Nanobody variants against ribosomal protein eL33

The target is large ribosomal subunit protein eL33 from the DPANN group.

Target sequence: MKARIVSFRRSRRRQNTKQVILKVENVDSKDKTKDLIGKEMIWKSPSGKEIKGKVSNFHGNSGAVRVILSKGVPGQAIGEEVELK

Starting nanobody, numbered sequentially along the chain: QVQLVESGGGLVQAGGSLRLSCAASGSTSGILLRGWYRQAPGKQRELVAVIDSHGYTQYADSVEGRSTISSDNAKNTVYLQLSSLKPEDTAVYYCNAKSVDRYNYFKMYKYWGQGTQVTVSS

This is the structural model for those sequences.
Amino acid sequence: MKARIVSFRRSRRRQNTKQVILKVENVDSKDKTKDLIGKEMIWKSPSGKEIKGKVSNFHGNSGAVRVILSKGVPGQAIGEEVELK
Amino acid sequence: QVQLVESGGGLVQAGGSLRLSCAASGSTSGILLRGWYRQAPGKQRELVAVIDSHGYTQYADSVEGRSTISSDNAKNTVYLQLSSLKPEDTAVYYCNAKSVDRYNYFKMYKYWGQGTQVTVSS
Repeated sequence: MKARIVSFRRSRRRQNTKQVILKVENVDSKDKTKDLIGKEMIWKSPSGKEIKGKVSNFHGNSGAVRVILSKGVPGQAIGEEVELK
Repeated sequence: QVQLVESGGGLVQAGGSLRLSCAASGSTSGILLRGWYRQAPGKQRELVAVIDSHGYTQYADSVEGRSTISSDNAKNTVYLQLSSLKPEDTAVYYCNAKSVDRYNYFKMYKYWGQGTQVTVSS
């Protein structure tokens, strides 16, 4: 299924580049995110390097989810489409 | 549609400073990410800095510590403050925005400004 990286997850002290927020296609409520927990996201750099992550939790009440990445993605990853498996 | 207009480029001596501005107009509510890129003659366009809608910033290594990207949401304007300028910073600087469609978040658009020349003399 398709998702879009919409932001890094913020903390009160600093931004965490290892956590991103995804907007998921056809998922518009928190209840619909339950089946997404544990799904894998792969982000590919322009050079072809892969960074993997897993959906860790819902984010808000409108169907967004949090992804914990194996390592940080660059800020350019915001706005990119990814697949959840 | 989003239109981007850069200003603030020019000629400056090494060690000097410039502030570039990028004003956005049109359907700006869908903007996820704004940034600055640059292209020197004979080189590929490269990232300088980005800022997201929540104020997260990231910088290219070549300008880390010498640049600050910031936004004024009331004016729909993003700024790039460059300091300690070097001749290697000579390039055309382009403003960029990534935006999503308000009806289909999986339709993403990239917008570019016309570019503003920055020339750093030694």

All structures and binding effects here are computed predictions, not measurements.

1. F106M and K107T in the binder: likely a better binder than the starting design. In CDR3, M106 keeps the phenylalanine's backbone hydrogen bond to target R4 and its contacts with target K2, A3, R4 and E25, while trading V24 for E81. Binder position 107 only grazes target R4 either way. A flexible methionine may fit this strand surface well, though neither mutation is tested alone. This variant becomes the current lead.

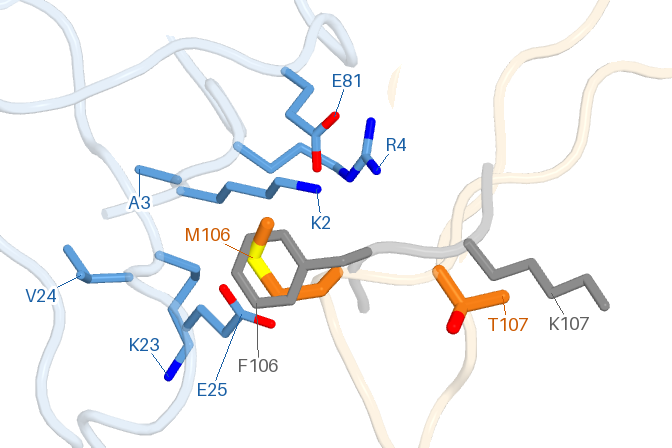
F106M and K107T near target K2, R4, E25 and E81, with old side chains gray, new ones orange and target residues blue. In every panel, a dashed line is a polar contact in that particular model; only those that persist from model to model count as bonds in the text.

2. When it comes to L33F and V50A, predicted binding gets worse. In CDR1, F33 extends the leucine's contact with target I78 to G75 and Q76, but in CDR2, A50 gives up the valine's contact with G75. Binder D52 and H54 also lose target I78 and R10, respectively. The added bulk may displace CDR2 more than it compensates for the smaller alanine.

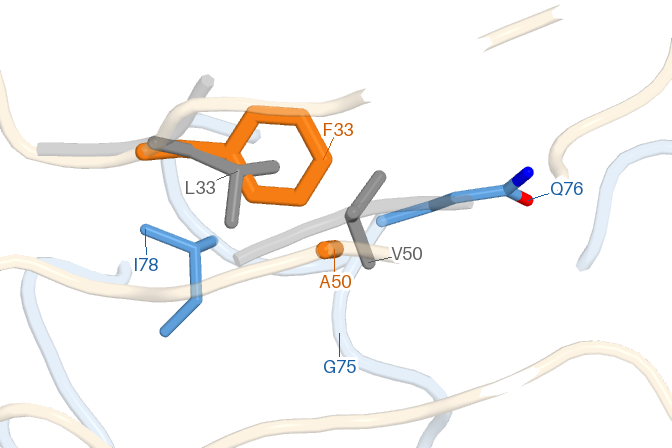
L33F and V50A beside target G75, Q76 and I78.

3. Entry for V50P, Y56K, Q58L and Y105W: relative to the current lead, modelled binding deteriorates. In CDR2, P50 only brushes target G75, K56 loses the tyrosine's packing against target F8, Q15 and T17, and L58 reaches F8 but drops the hydrogen bond to the G75 backbone. In CDR3, W105 keeps target R4 and K23 but loses V6. The thinner CDR2 contacts are a plausible cause.

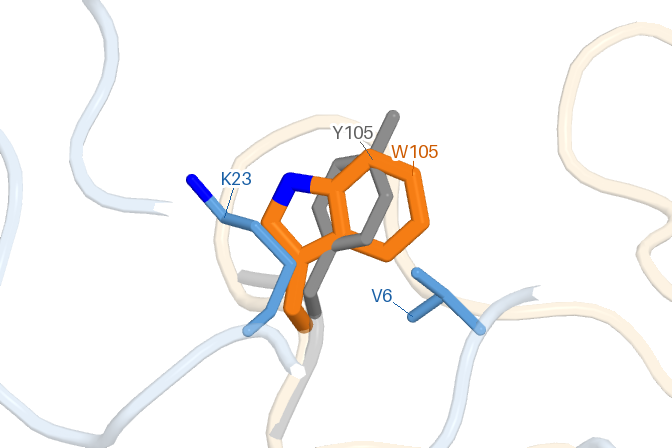
Y105W with target V6 and K23.

4. D52E and Q58Y in the binder: likely a better binder than the current lead. Within CDR2, the longer E52 lies against target F8 instead of I78. Y58 gives up glutamine's hydrogen bond and rests on target P74 and G75, a proline and glycine surface that may suit a flat ring. Binder Y56 also gains a hydrogen bond to the target N16 backbone, and binder L33 reaches target Q76. Both mutations carry forward.

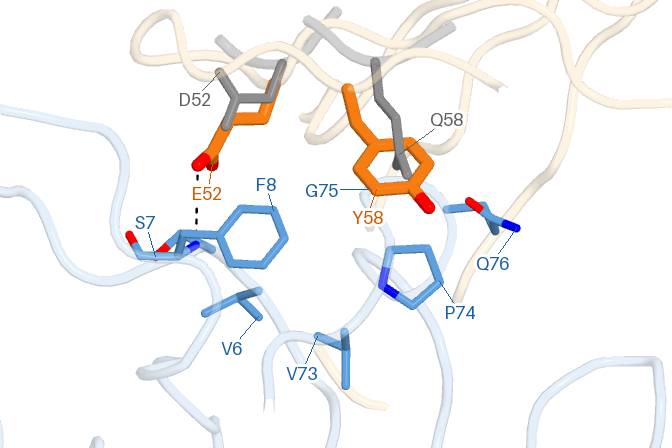
Q58Y and D52E near target F8, P74 and G75.

5. With E52Q, T57D, Y58L and K98R, predicted binding gets much worse. The variant cannot be placed reliably on the target, so its contacts are unknown. In the current lead, CDR2 residue T57 hydrogen-bonds to target Q15, and CDR3 residue K98 to the backbone of target Q76 and I78. Disturbing these along with the packing of binder E52 and Y58 may remove too much support.

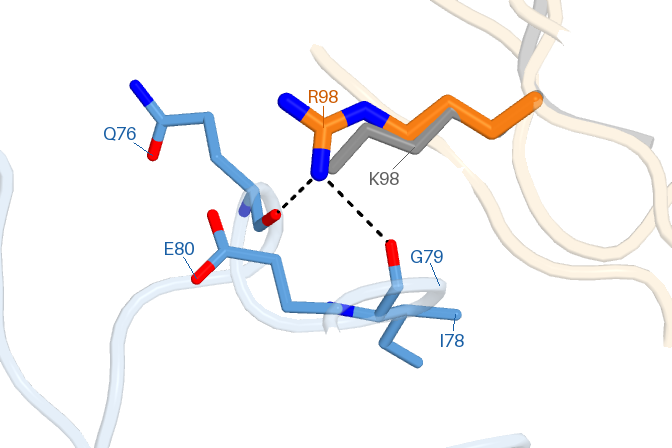
K98R with target Q76, I78, G79 and E80.

6. Entry for I31L, L33Q, Y56N and M108L: against the current lead, computed binding improves. In CDR1, position 31 stays off the target, while Q33 keeps target I78 and adds a hydrogen bond to the G75 backbone, which leucine's side chain cannot make. N56 exchanges the tyrosine's broad contacts for a hydrogen bond to the target F8 backbone, and CDR3 position 108 shifts from target R4 to G79. Binder E52 gains a hydrogen bond to target S7, and framework L47 meets target G75 and Q76. Well-placed polar groups may outweigh the lost aromatic surface. All four mutations are kept.

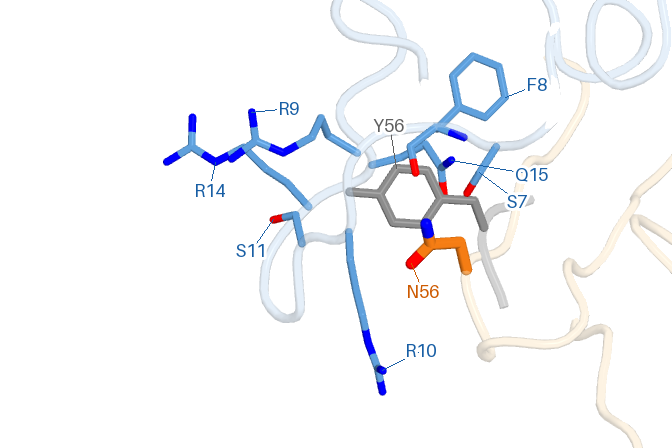
Y56N alongside target S7, F8, R9, R10 and Q15.

7. L32I and Q33G in the binder: likely a far poorer binder than the current lead. I32 retains target I78 but loses V6, and G33 has no side chain to touch I78 or bond to the target G75 backbone. Binder Y58 also trades target P74 for F8. The loss probably reflects weaker CDR1 coverage of the target's nonpolar V6 and I78, together with the missing hydrogen bond.

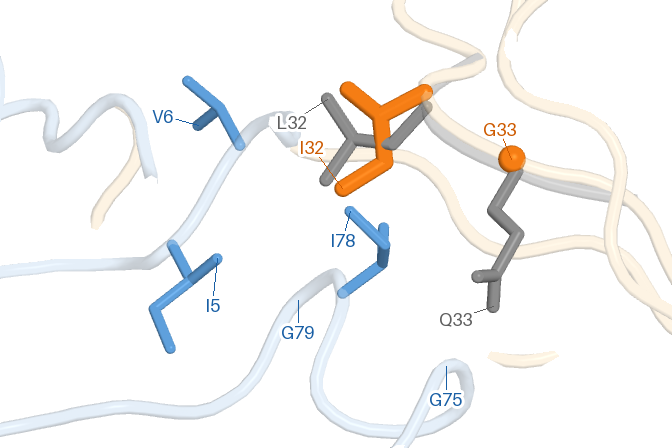
L32I and Q33G near target V6, G75 and I78.

8. As for E52Y and L108H, expected binding gets much worse, and no dependable complex emerges. In the current lead, E52 hydrogen-bonds to target S7 and the F8 backbone, while L108 sits against target G79. A bulky phenol is unlikely to reproduce the carboxylate's geometry, although the more polar histidine could also contribute.

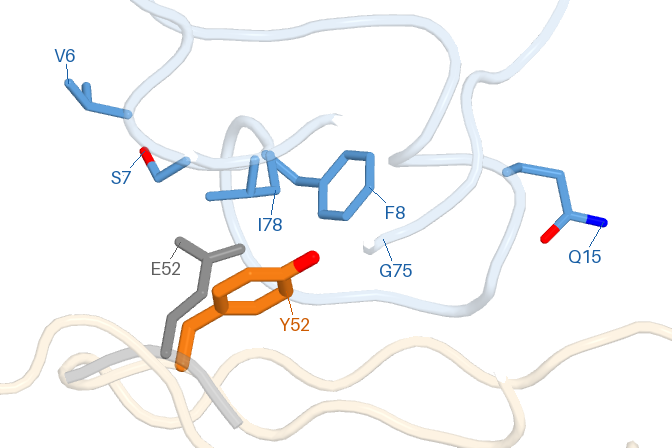
E52Y with target V6, S7 and F8.

9. Entry for T57S, Y58F, K98R and L108K: relative to the current lead, predicted binding deteriorates sharply. The binding arrangement is too uncertain to read. Three mutations look conservative, but they alter binder Y58, which covers target Q15, T17, P74 and G75, and binder K98, whose compact amine may fit the target backbone better than arginine's broad tip. L108K also puts a charge where leucine met target G79.

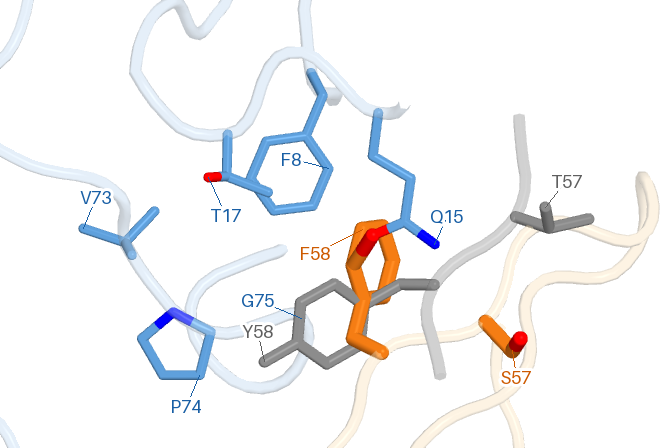
Y58F and T57S near target Q15, T17, P74 and G75.

10. H54F and N56R in the binder: likely a much weaker binder than the current lead. In CDR2, F54 loses the histidine's glancing contact with target R10. R56 gives up the hydrogen bond to the target F8 backbone and brings its positive charge close to R10. Repulsion in place of a hydrogen bond is a reasonable explanation, though H54F may share the cost.

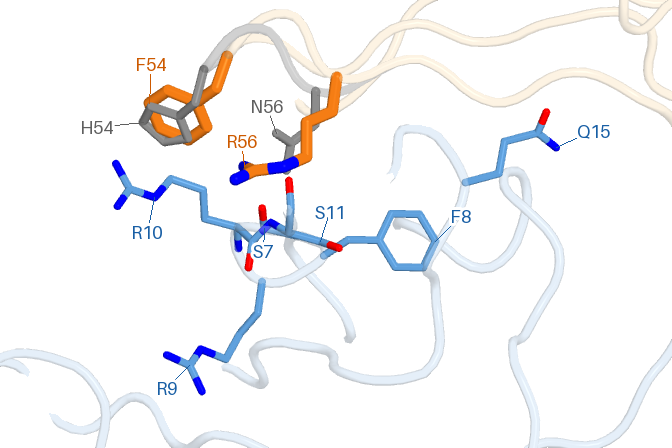
N56R and H54F beside target F8, R9 and R10.

11. When it comes to V50W, H54W, Y105E and L108N, modelled binding gets far worse, with no trustworthy placement on the target. Binder V50 lies against target G75 in the current lead, where tryptophan may not fit. The CDR3 mutations put polar side chains where Y105 covered target V6 and K23 and L108 touched target G79. Crowding and lost packing are both possible.

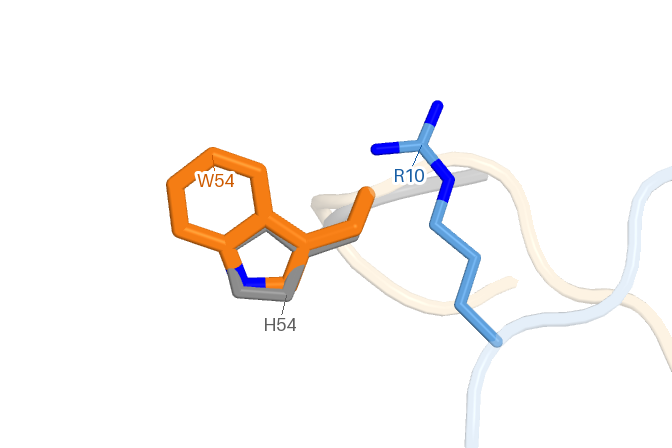
H54W near target R10, with the variant laid onto the earlier design's pose.

12. Entry for N56W and Y105W: compared with the current lead, computed binding deteriorates. W56 replaces the hydrogen bond to the target F8 backbone with one to Q15 and lies across target F8, Q15 and T17, while binder Y58 loses Q15. W105 spreads onto target A3, V24 and E25 but leaves V6, as in variant 3. Both rings make broad contact, so the contacts do not readily explain the decline.

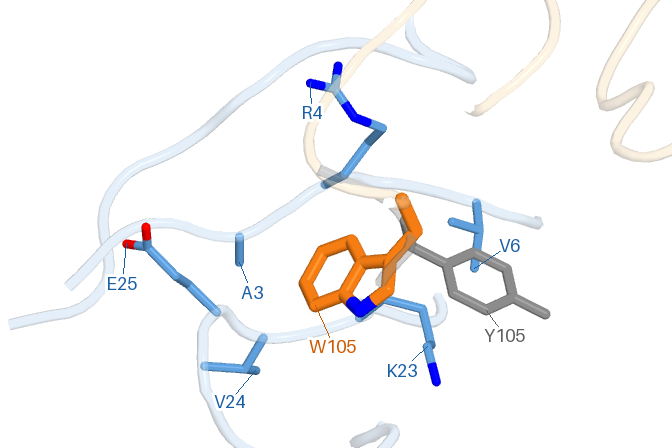
Y105W among target A3, R4, V6, K23, V24 and E25.

13. L32R, K98S, N104D and Y105D in the binder: likely a far poorer binder than the current lead. No reliable complex is available to inspect. Charged residues replace binder L32 and Y105, both of which covered target V6, and serine is probably too short to keep K98's hydrogen bonds to the target backbone. CDR3 residue N104 only skimmed target K23, so it had less to lose.

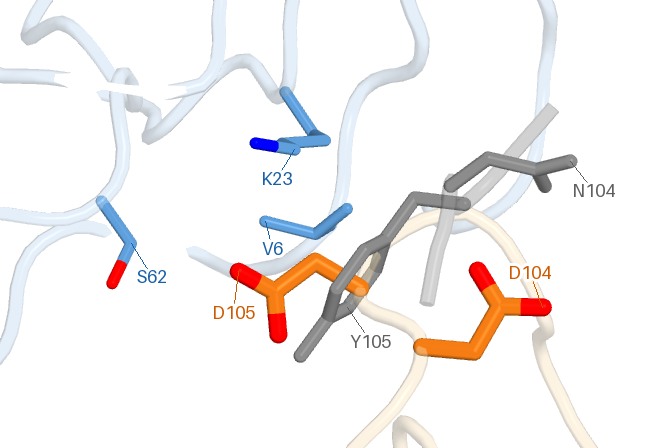
Y105D and N104D with target V6, K23 and S62.

14. With Q33L, N56Y, Y58F and L108F, predicted binding gets worse. L33 touches target G75 and I78 without glutamine's hydrogen bond. Y56 bonds to the backbone of target R9 and N16 instead of F8, and binder E52 loses target S7. F58 trades target Q15 for F8, while F108 adds target R4 to G79. Reversing two mutations from variant 6 may undo its favorable polar arrangement.

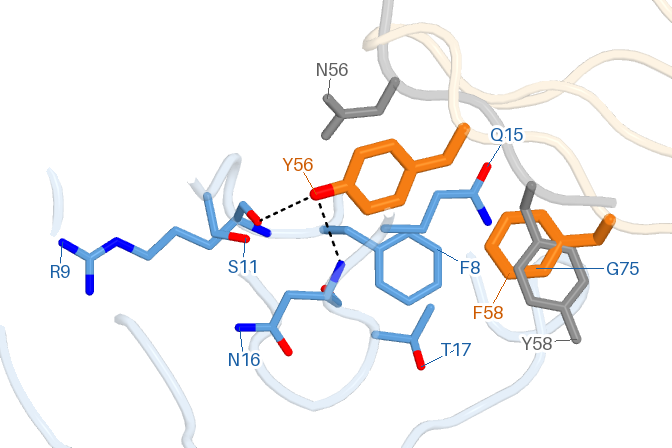
Y58F and N56Y near target F8, R9, Q15, N16 and T17.

15. Entry for T28I, S99Y, L108F and K110H: relative to the current lead, predicted binding improves. F108 spans target R4 and G79, where leucine reached only G79, and binder M106 gains packing against target K2 and R4. Position 28 in CDR1 and positions 99 and 110 in CDR3 make no lasting target contact before or after. An aromatic ring against arginine is a plausible benefit, but L108F is not isolated and does not rescue variant 14. All four mutations carry forward.

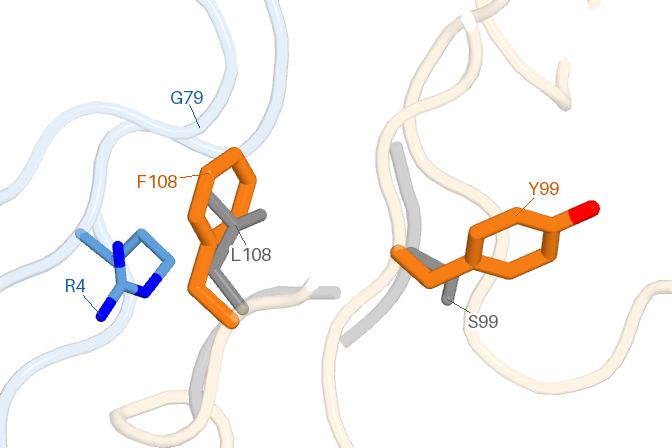
L108F and S99Y with target R4 and G79.

16. L32F, E52K, Y59S and V100I in the binder: likely a much poorer binder than the current lead, with its position on the target unresolved. E52K reverses the charge of the group that bonded to target S7 and F8, near an arginine-rich target loop. Y59S removes the CDR2 ring that lay against target R14. Either could be costly, as could enlarging binder L32 against target V6 and I78. CDR3 residue V100 had only marginal contact with target R4.

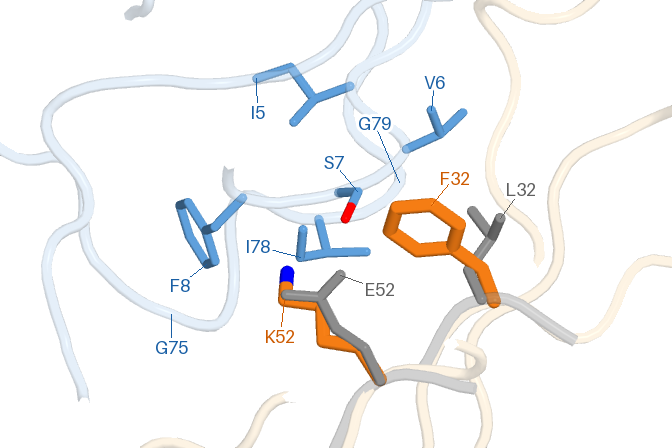
E52K and L32F near target V6, S7, F8 and I78, with the variant laid onto the earlier design's pose.

17. Turning to E52P, N56I, Y59F and F108A, expected binding gets far worse, and no credible bound structure results. The proline and isoleucine side chains cannot make the hydrogen bonds that binder E52 and N56 formed with the target F8 backbone. Alanine also removes the ring spanning target R4 and G79, so CDR2 and CDR3 probably weaken together.

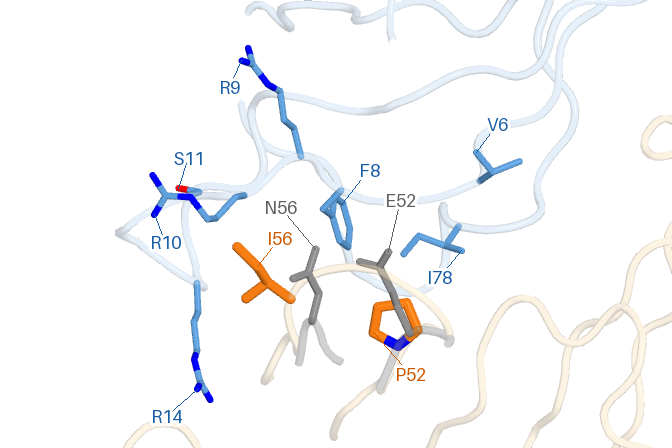
N56I and E52P beside target V6, F8, R9 and R10.

18. Entry for N56D, Y58T, Y105T and F108I: against the current lead, modelled binding deteriorates steeply, and the new contacts cannot be assigned. Smaller, branched side chains replace the rings at binder 58, 105 and 108, which covered target P74 and G75, V6 and K23, and R4 and G79, respectively. D56 also lacks asparagine's side-chain hydrogen bond donor. Lost packing across the interface is a likely contributor.

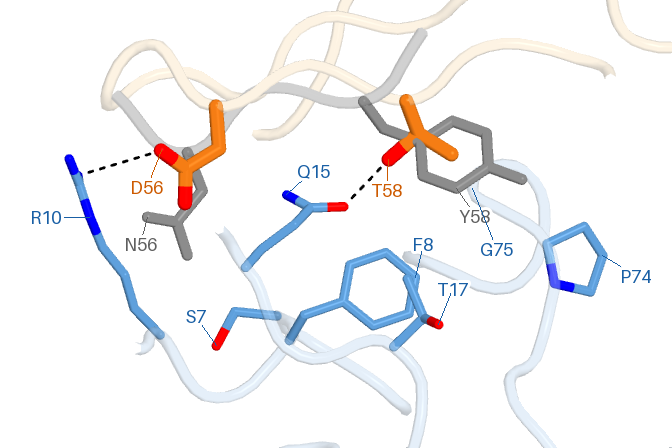
Y58T and N56D near target F8, Q15, T17, P74 and G75.

The best design overall is variant 15, which accumulates the changes from variants 1, 4, 6 and 15. It is predicted to bind far better than the starting nanobody, and its interface is modelled with confidence.

Final sequence: QVQLVESGGGLVQAGGSLRLSCAASGSISGLLQRGWYRQAPGKQRELVAVIESHGNTYYADSVEGRSTISSDNAKNTVYLQLSSLKPEDTAVYYCNAKYVDRYNYMTFYHYWGQGTQVTVSS

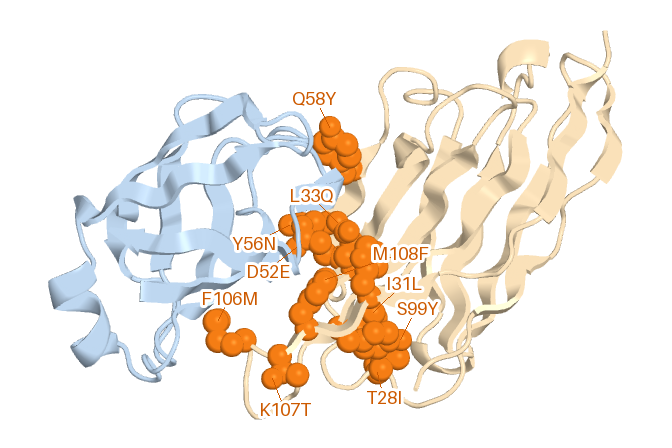
The whole final complex, with the target pale blue, the binder pale orange and side chains that differ from the start as orange spheres.

The predictions favor a binder that meets this target's exposed backbone with polar side chains. Binder Q33 and K98 bond to the backbone of target G75, Q76 and I78, in and just beyond a helix. Binder E52 and N56 engage the target strand at S7 and F8.

Around these bonds, the favored side chains are nonpolar or aromatic. Binder L32 covers target V6 and I78, binder L47 meets target G75 and Q76, and binder Y58 and Y59 rest on target loops at P74 and R14. In CDR3, Y105 and M106 hydrogen-bond through their backbones to target R4, while F108 lays a ring against it. Every variant combines mutations, so these individual preferences remain inferences.

The predictions argue against positive charge at binder 52 or 56, charged replacements for L32 or Y105, removing the side chain at 33, and shrinking several interface rings at once. Every variant that replaces binder K98, even with arginine, is predicted to bind far worse. Extra bulk is no general remedy either: all variants that introduce tryptophan fall behind in predicted binding, even where contact broadens.